User: What is the target, and where does the binder sit on it?

Model: It is a lytic transglycosylase from Burkholderiales, possibly just one domain, from an enzyme family that cuts bacterial cell-wall peptidoglycan. The site is mostly helical, combining the start of the chain with a stretch near its middle.

User: Here is the target: MDASVFLALALACAPQVHTHTAHALVSVESAFNPWAIGVVGGALVRQPRHRAEALATARALQAAGWNFSVGLGQINVGNFERLGLTLDSAFEPCTNLTAMQSVLAECFDRARAPAATATATMTTTTPPPVDQTALRQALSCYYSGNFATGFRHGYVRKVVAAAGTASLVASRAIPPAQPKEKT

And the starting 69-residue minibinder: MARYRNTGNDARIREFFSRIKDPENRKELIEALVRYYYRVLPGDEDELRERLRFLKSLLSPEERRRFFR

In silico complex, binder last:
Amino acid sequence: MDASVFLALALACAPQVHTHTAHALVSVESAFNPWAIGVVGGALVRQPRHRAEALATARALQAAGWNFSVGLGQINVGNFERLGLTLDSAFEPCTNLTAMQSVLAECFDRARAPAATATATMTTTTPPPVDQTALRQALSCYYSGNFATGFRHGYVRKVVAAAGTASLVASRAIPPAQPKEKT
Amino acid sequence: MARYRNTGNDARIREFFSRIKDPENRKELIEALVRYYYRVLPGDEDELRERLRFLKSLLSPEERRRFFR
Repeated sequence: MDASVFLALALACAPQVHTHTAHALVSVESAFNPWAIGVVGGALVRQPRHRAEALATARALQAAGWNFSVGLGQINVGNFERLGLTLDSAFEPCTNLTAMQSVLAECFDRARAPAATATATMTTTTPPPVDQTALRQALSCYYSGNFATGFRHGYVRKVVAAAGTASLVASRAIPPAQPKEKT
Repeated sequence: MARYRNTGNDARIREFFSRIKDPENRKELIEALVRYYYRVLPGDEDELRERLRFLKSLLSPEERRRFFR
């Protein structure tokens, strides 16, 4: 996918995710391939080159009971029901990016929860802003559902490296986009 | 169902769209956004009209005829 096309889609469909974070995340997850399929416990001989091939492949994997992830953000099929996705809609670039935002926002909210107030008293250095720490934890959670495995497997390091000199600013740092509707 | 308001990013989206010179890439972006807006705004005629008006404003008269009729 063209870089300017991607960035415009990310701004429109995932406005709560900073563009540098979205770009780094999607580069690691799919290399900007909207048809990408990641299989747990296996590998495709070749990635799909267009939508029809991707849908046919994903339907076969689902029928065979495989665990797999699809599209720009590599949304796992185990998350489809709670995200309101089908295989068809999950390969739509903008729908996939909105789902990516939802998962990352959930993970970011979990990372920022005031769960360890007792440990907050032991801060001895001036760490990166709290949002930077929470963002790295959210990336581990995006990868695995927990705050540890994404660090241990090197996923967080890959995403941070893909951002290069650009800071992974907090995913909710874009002021004009407001998640005001819920709650 | 959460409703999205991305009008705050319209200026930045316009800037990125202006950098896209390949007609196929311009078409790809517009078609992806049109499909998305019809999916997420079916009960919000005013917001859908506003979003489509924004997309039309990105396009030349020739592109509007090709993409919207």

How do they meet?

Model: All structures and binding effects here come from a computer model rather than from experiment. The binder's first helix lays I13 and F16 against the target's L7, L11 and A12. Its second sets L29 and L33 against target V5, A8 and L9, while Y36 reaches target C13, C94 and T95 and hydrogen bonds to T98.

User: What does I20→E + E28→A do to this starting binder?

Model: The predicted effect is strongly negative. Loop residue I20 originally touches target S4 and V5, and E28 in the second helix also meets V5. The variant has no reliable placement, so its contacts are unknown. A charge beside that nonpolar valine may be costly, as may trimming position 28.

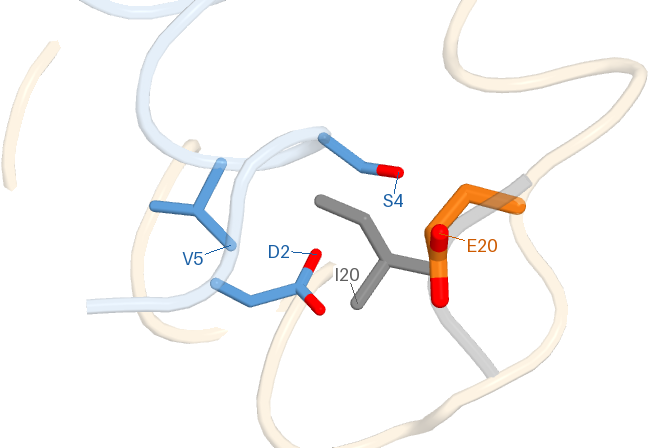
Binder I20→E near target D2, S4 and V5, with the old side chain gray, the new one orange and target residues blue. Here and below, any dashes link polar atoms that lie close in one sampled model; only those that persist from model to model count as bonds in the text.

User: And G8→K + Y36→F + Y37→W + D46→E?

Model: This variant is predicted to bind worse than the start. F36 keeps the tyrosine's neighbors but lacks the hydroxyl to hydrogen bond with target T98. Position 37 loses a faint touch on target A12, and positions 8 and 46 make no consistent contact either way. Any of the four could be responsible.

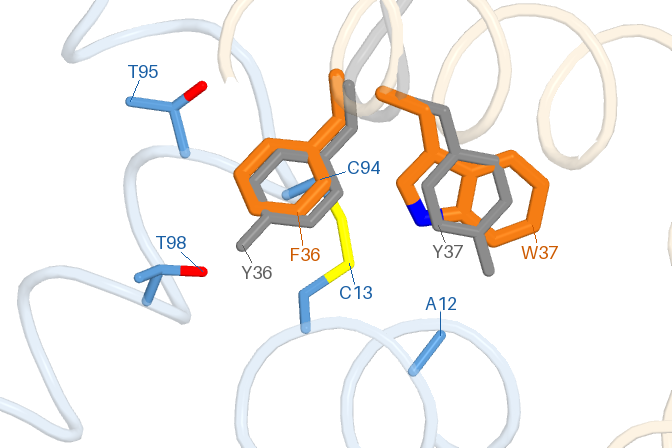
Binder Y36→F + Y37→W with target A12, C13, C94, T95 and T98.

User: What about I13→V + L29→V?

Model: The pair is predicted to bind more tightly and becomes the current lead. V13 still meets target L11 and A12, while V29 keeps V5 and A8 but releases L9. The binder shifts: its N9, F16 and L33 gain target P15, S4 and A12 respectively, while some contacts with target L11 and V5 fade. Smaller nonpolar side chains may let the helices settle more comfortably.

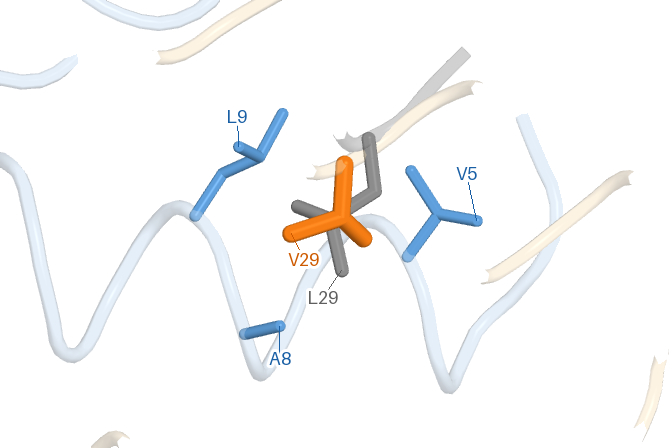
Binder L29→V beside target V5, A8 and L9.

User: How does R12→S + R39→H fare on that lead?

Model: It is much less likely to bind, by the model. R39, in the second helix, lies against target S89 and T95 and hydrogen bonds to T95, whereas histidine only grazes them. Position 12 has just marginal contacts before and after. Arginine's lost reach at 39 is a plausible cause, though not an isolated one.

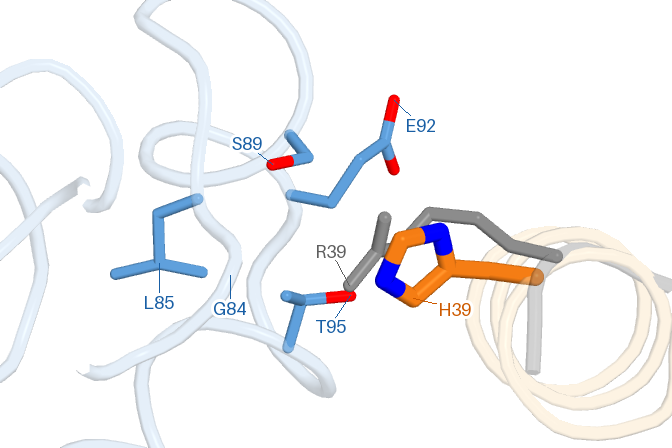
Binder R39→H near target S89, E92 and T95.

User: What happens with F16→Y + V29→T + L33→I + Y36→E?

Model: These are predicted to destabilize the complex greatly. The binder sits differently, with Y16 losing target S4, T29 trading V5 and A8 for L9, and I33 retaining L9 and A12. E36 hydrogen bonds to target T95 and T98 but leaves C13. Those bonds apparently cannot offset making a largely nonpolar face more polar.

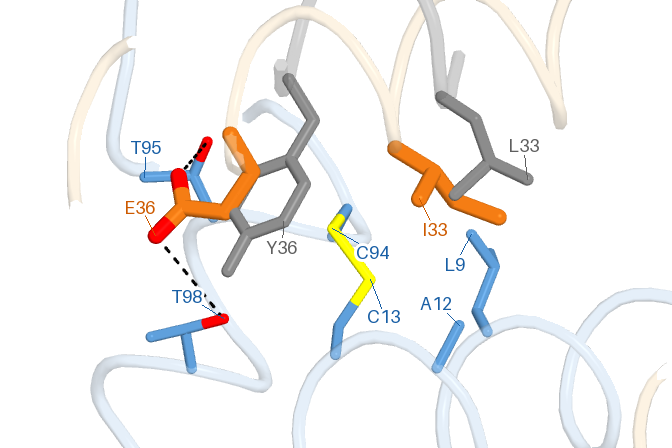
Binder Y36→E + L33→I with target L9, A12, C13, C94, T95 and T98.

User: And R3→P + V13→I + Y36→F + L58→I?

Model: Predicted binding is weaker than the lead's. I13 touches the same target residues as valine, but F36 here holds only target C13 and C94, losing T95 and T98. Binder N9 also leaves target P15. Positions 3 and 58 have little or no contact, so any effect from them is probably indirect.

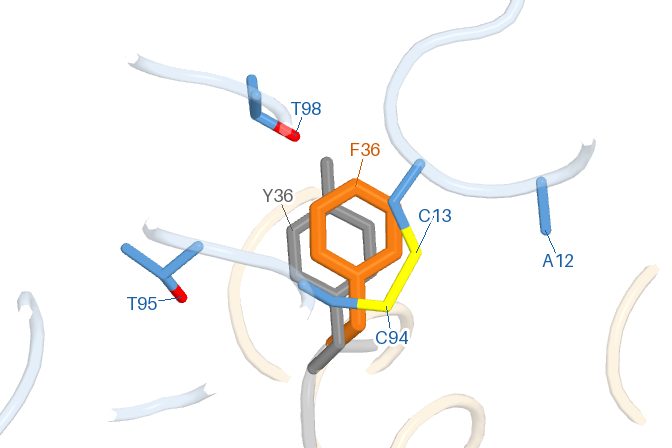
Binder Y36→F among target A12, C13, C94, T95 and T98.

User: What does F16→H + Y36→L do?

Model: The variant is predicted to bind far worse. The smaller, more polar H16 keeps target L7 and L11 but loses S4 and A8. L36 reaches only target C94, suggesting that leucine cannot cover the patch an aromatic ring spans.

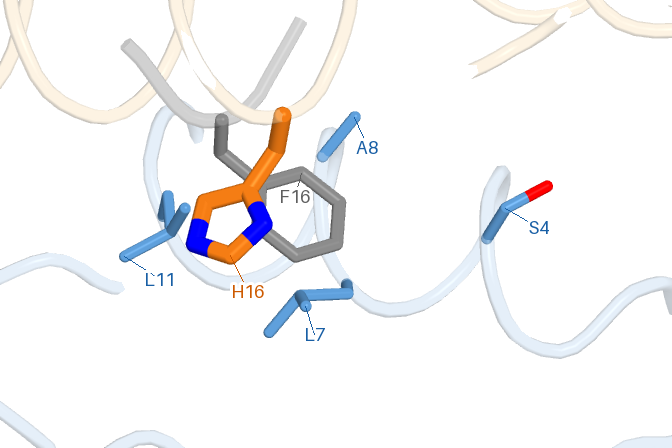
Binder F16→H facing target S4, L7, A8 and L11.

User: How about V13→A + D46→N?

Model: This step has a large negative predicted effect. Alanine no longer holds target L11 and A12. Binder N9 also loses its hydrogen bond to the L11 backbone, and binder L33 leaves A12. Since position 46, in the third helix, stays out of contact, too little bulk at 13 is the likelier explanation.

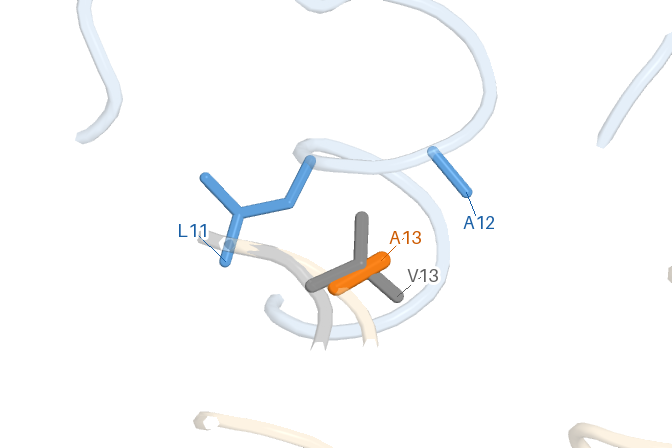
Binder V13→A opposite target L11 and A12.

User: And R5→K + V29→I?

Model: Predicted binding is essentially unchanged, and the lead stays. I29 meets target V5 and A8 just as valine does, so there seems to be room for another methyl group. Loop position 5 remains positively charged and without a regular partner.

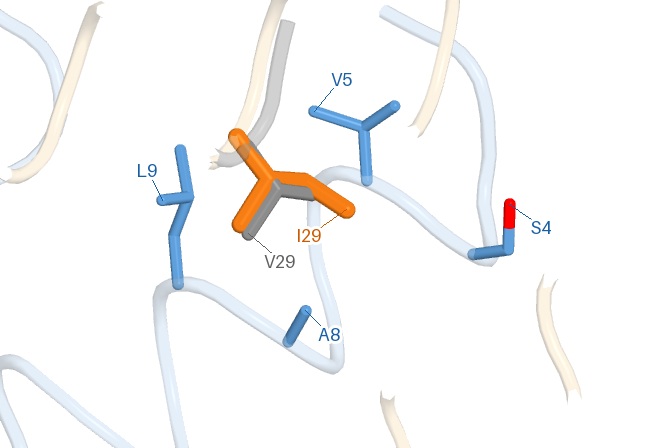
Binder V29→I near target S4, V5, A8 and L9.

User: What comes of A2→L + Y36→D?

Model: The model makes this variant much less likely to bind. Short, charged D36 retains only target C94, the binder shifts, and its R39 loses the hydrogen bond to target T95. Position 2 gives up only a faint touch on target L83, which points toward the missing ring as the larger problem.

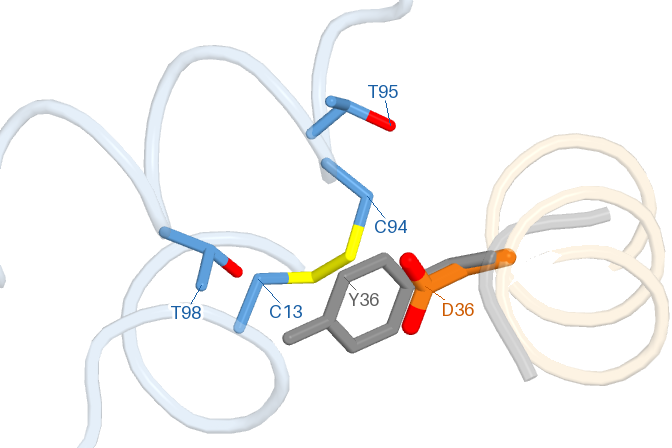
Binder Y36→D with target C13, C94, T95 and T98.

User: What about I20→V + N25→S?

Model: It is predicted to bind far more weakly. V20 still touches target S4. At the start of the second helix, however, N25 hydrogen bonds to target D2 and rests against V5, while serine merely brushes V5. The binder shifts and its F16 loses target S4 and A8, so the longer side chains may brace this end.

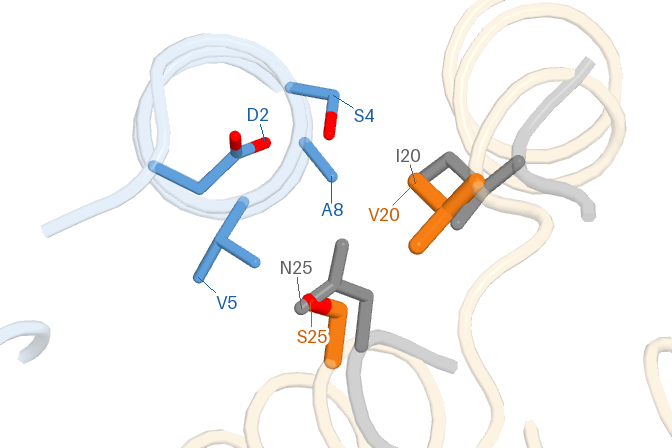
Binder N25→S + I20→V near target D2, S4, V5 and A8.

User: And R3→Q + F16→E + L33→E + D44→K?

Model: The predicted effect is severely negative, with no dependable placement to read contacts from. In the lead, F16 and L33 cover target L7, A8, L9, L11 and A12, where burying carboxylates would probably be expensive. Loop positions 3 and 44 have little or no contact to lose.

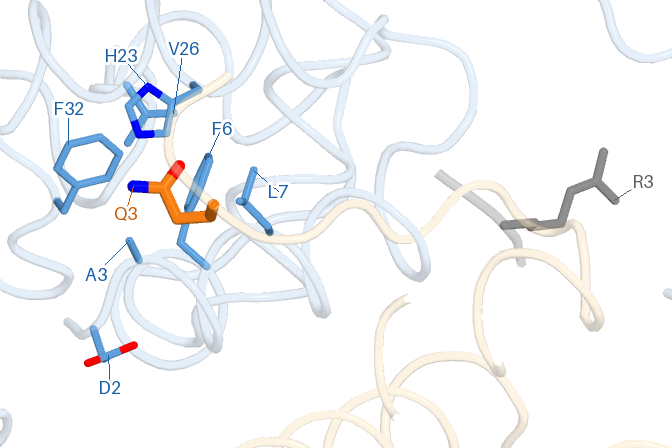
Binder R3→Q, overlaid on the earlier design's pose, with target D2, A3, F6, L7, H23, V26 and F32.

User: How does N6→A + A11→G + F16→V + Y36→F fare?

Model: It is predicted to bind better and takes over as the current lead. V16 keeps target L7, A8 and L11, while F36 covers C13, C94, T95 and T98 without the hydrogen bond. Binder R39 gains a salt bridge to target E92 and binder R12 settles against L11, although binder N9 leaves P15 and N25 loses its hydrogen bond to D2. Positions 6 and 11 make no consistent contact. Since Y36→F also appears in two variants predicted to be weaker, its merit may depend on its companions.

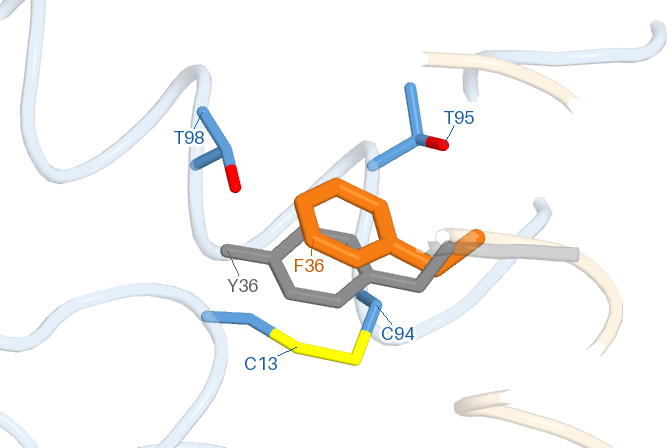
Binder Y36→F against target C13, C94, T95 and T98.

User: What does V29→A + Y37→E do to this lead?

Model: It is predicted to destabilize the complex substantially. A29 keeps target V5 but loses A8, and binder L33 leaves A12. Alanine may underfill the space. Position 37 has no lasting target contact, but replacing its ring with a charge could disturb the binder itself.

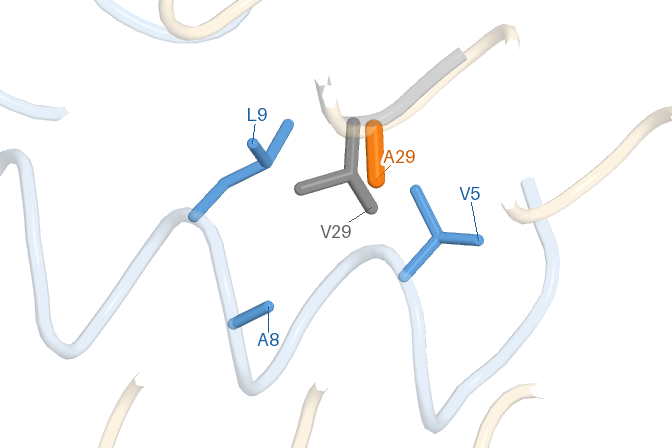
Binder V29→A beside target V5, A8 and L9.

User: And N9→D + R12→M + E15→R + F36→R?

Model: This variant is predicted to bind much worse. D9 loses the hydrogen bond to the target's L11 backbone, consistent with aspartate lacking asparagine's side-chain donor. M12 still touches L11, and position 15 stays out of contact. R36 hydrogen bonds to target T98 but loses T95, and the binder shifts. A polar bond again seems insufficient to replace the ring.

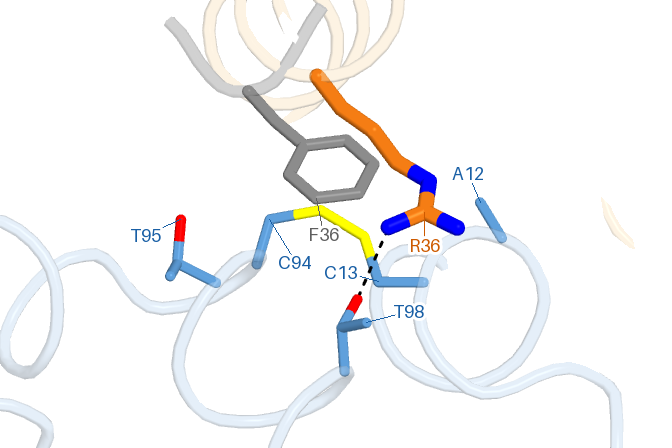
Binder F36→R near target A12, C13, C94, T95 and T98.

User: Which design comes out best overall?

Model: The one carrying I13→V + L29→V and then N6→A + A11→G + F16→V + Y36→F. It has a confidently modelled interface and is predicted to bind far better than the start.

Its sequence is: MARYRATGNDGRVREVFSRIKDPENRKEVIEALVRFYYRVLPGDEDELRERLRFLKSLLSPEERRRFFR

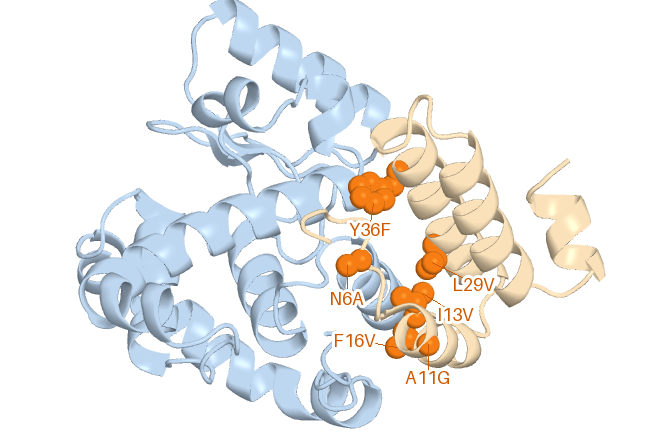
The whole final complex, with the target pale blue, the binder pale orange and side chains that differ from the start as orange spheres.

User: So what does this target want from a binder?

Model: The predictions favor nonpolar side chains of moderate size against the target's V5, L7, A8, L9, L11 and A12: valine at binder positions 13 and 16, valine or isoleucine at 29, and leucine at 33. They favor phenylalanine or tyrosine at 36, covering target C13, C94, T95 and T98.

Around that core, they favor keeping binder N9 for the target's L11 backbone, I20 and N25 near target D2, S4 and V5, and R39 within reach of target E92. Mutations always come in groups here, so individual preferences remain inferences. The changes to avoid, by these predictions, are alanine at 13 or 29, polar or charged residues on the nonpolar face, and loss of the ring at 36, even when its replacement offers hydrogen bonds.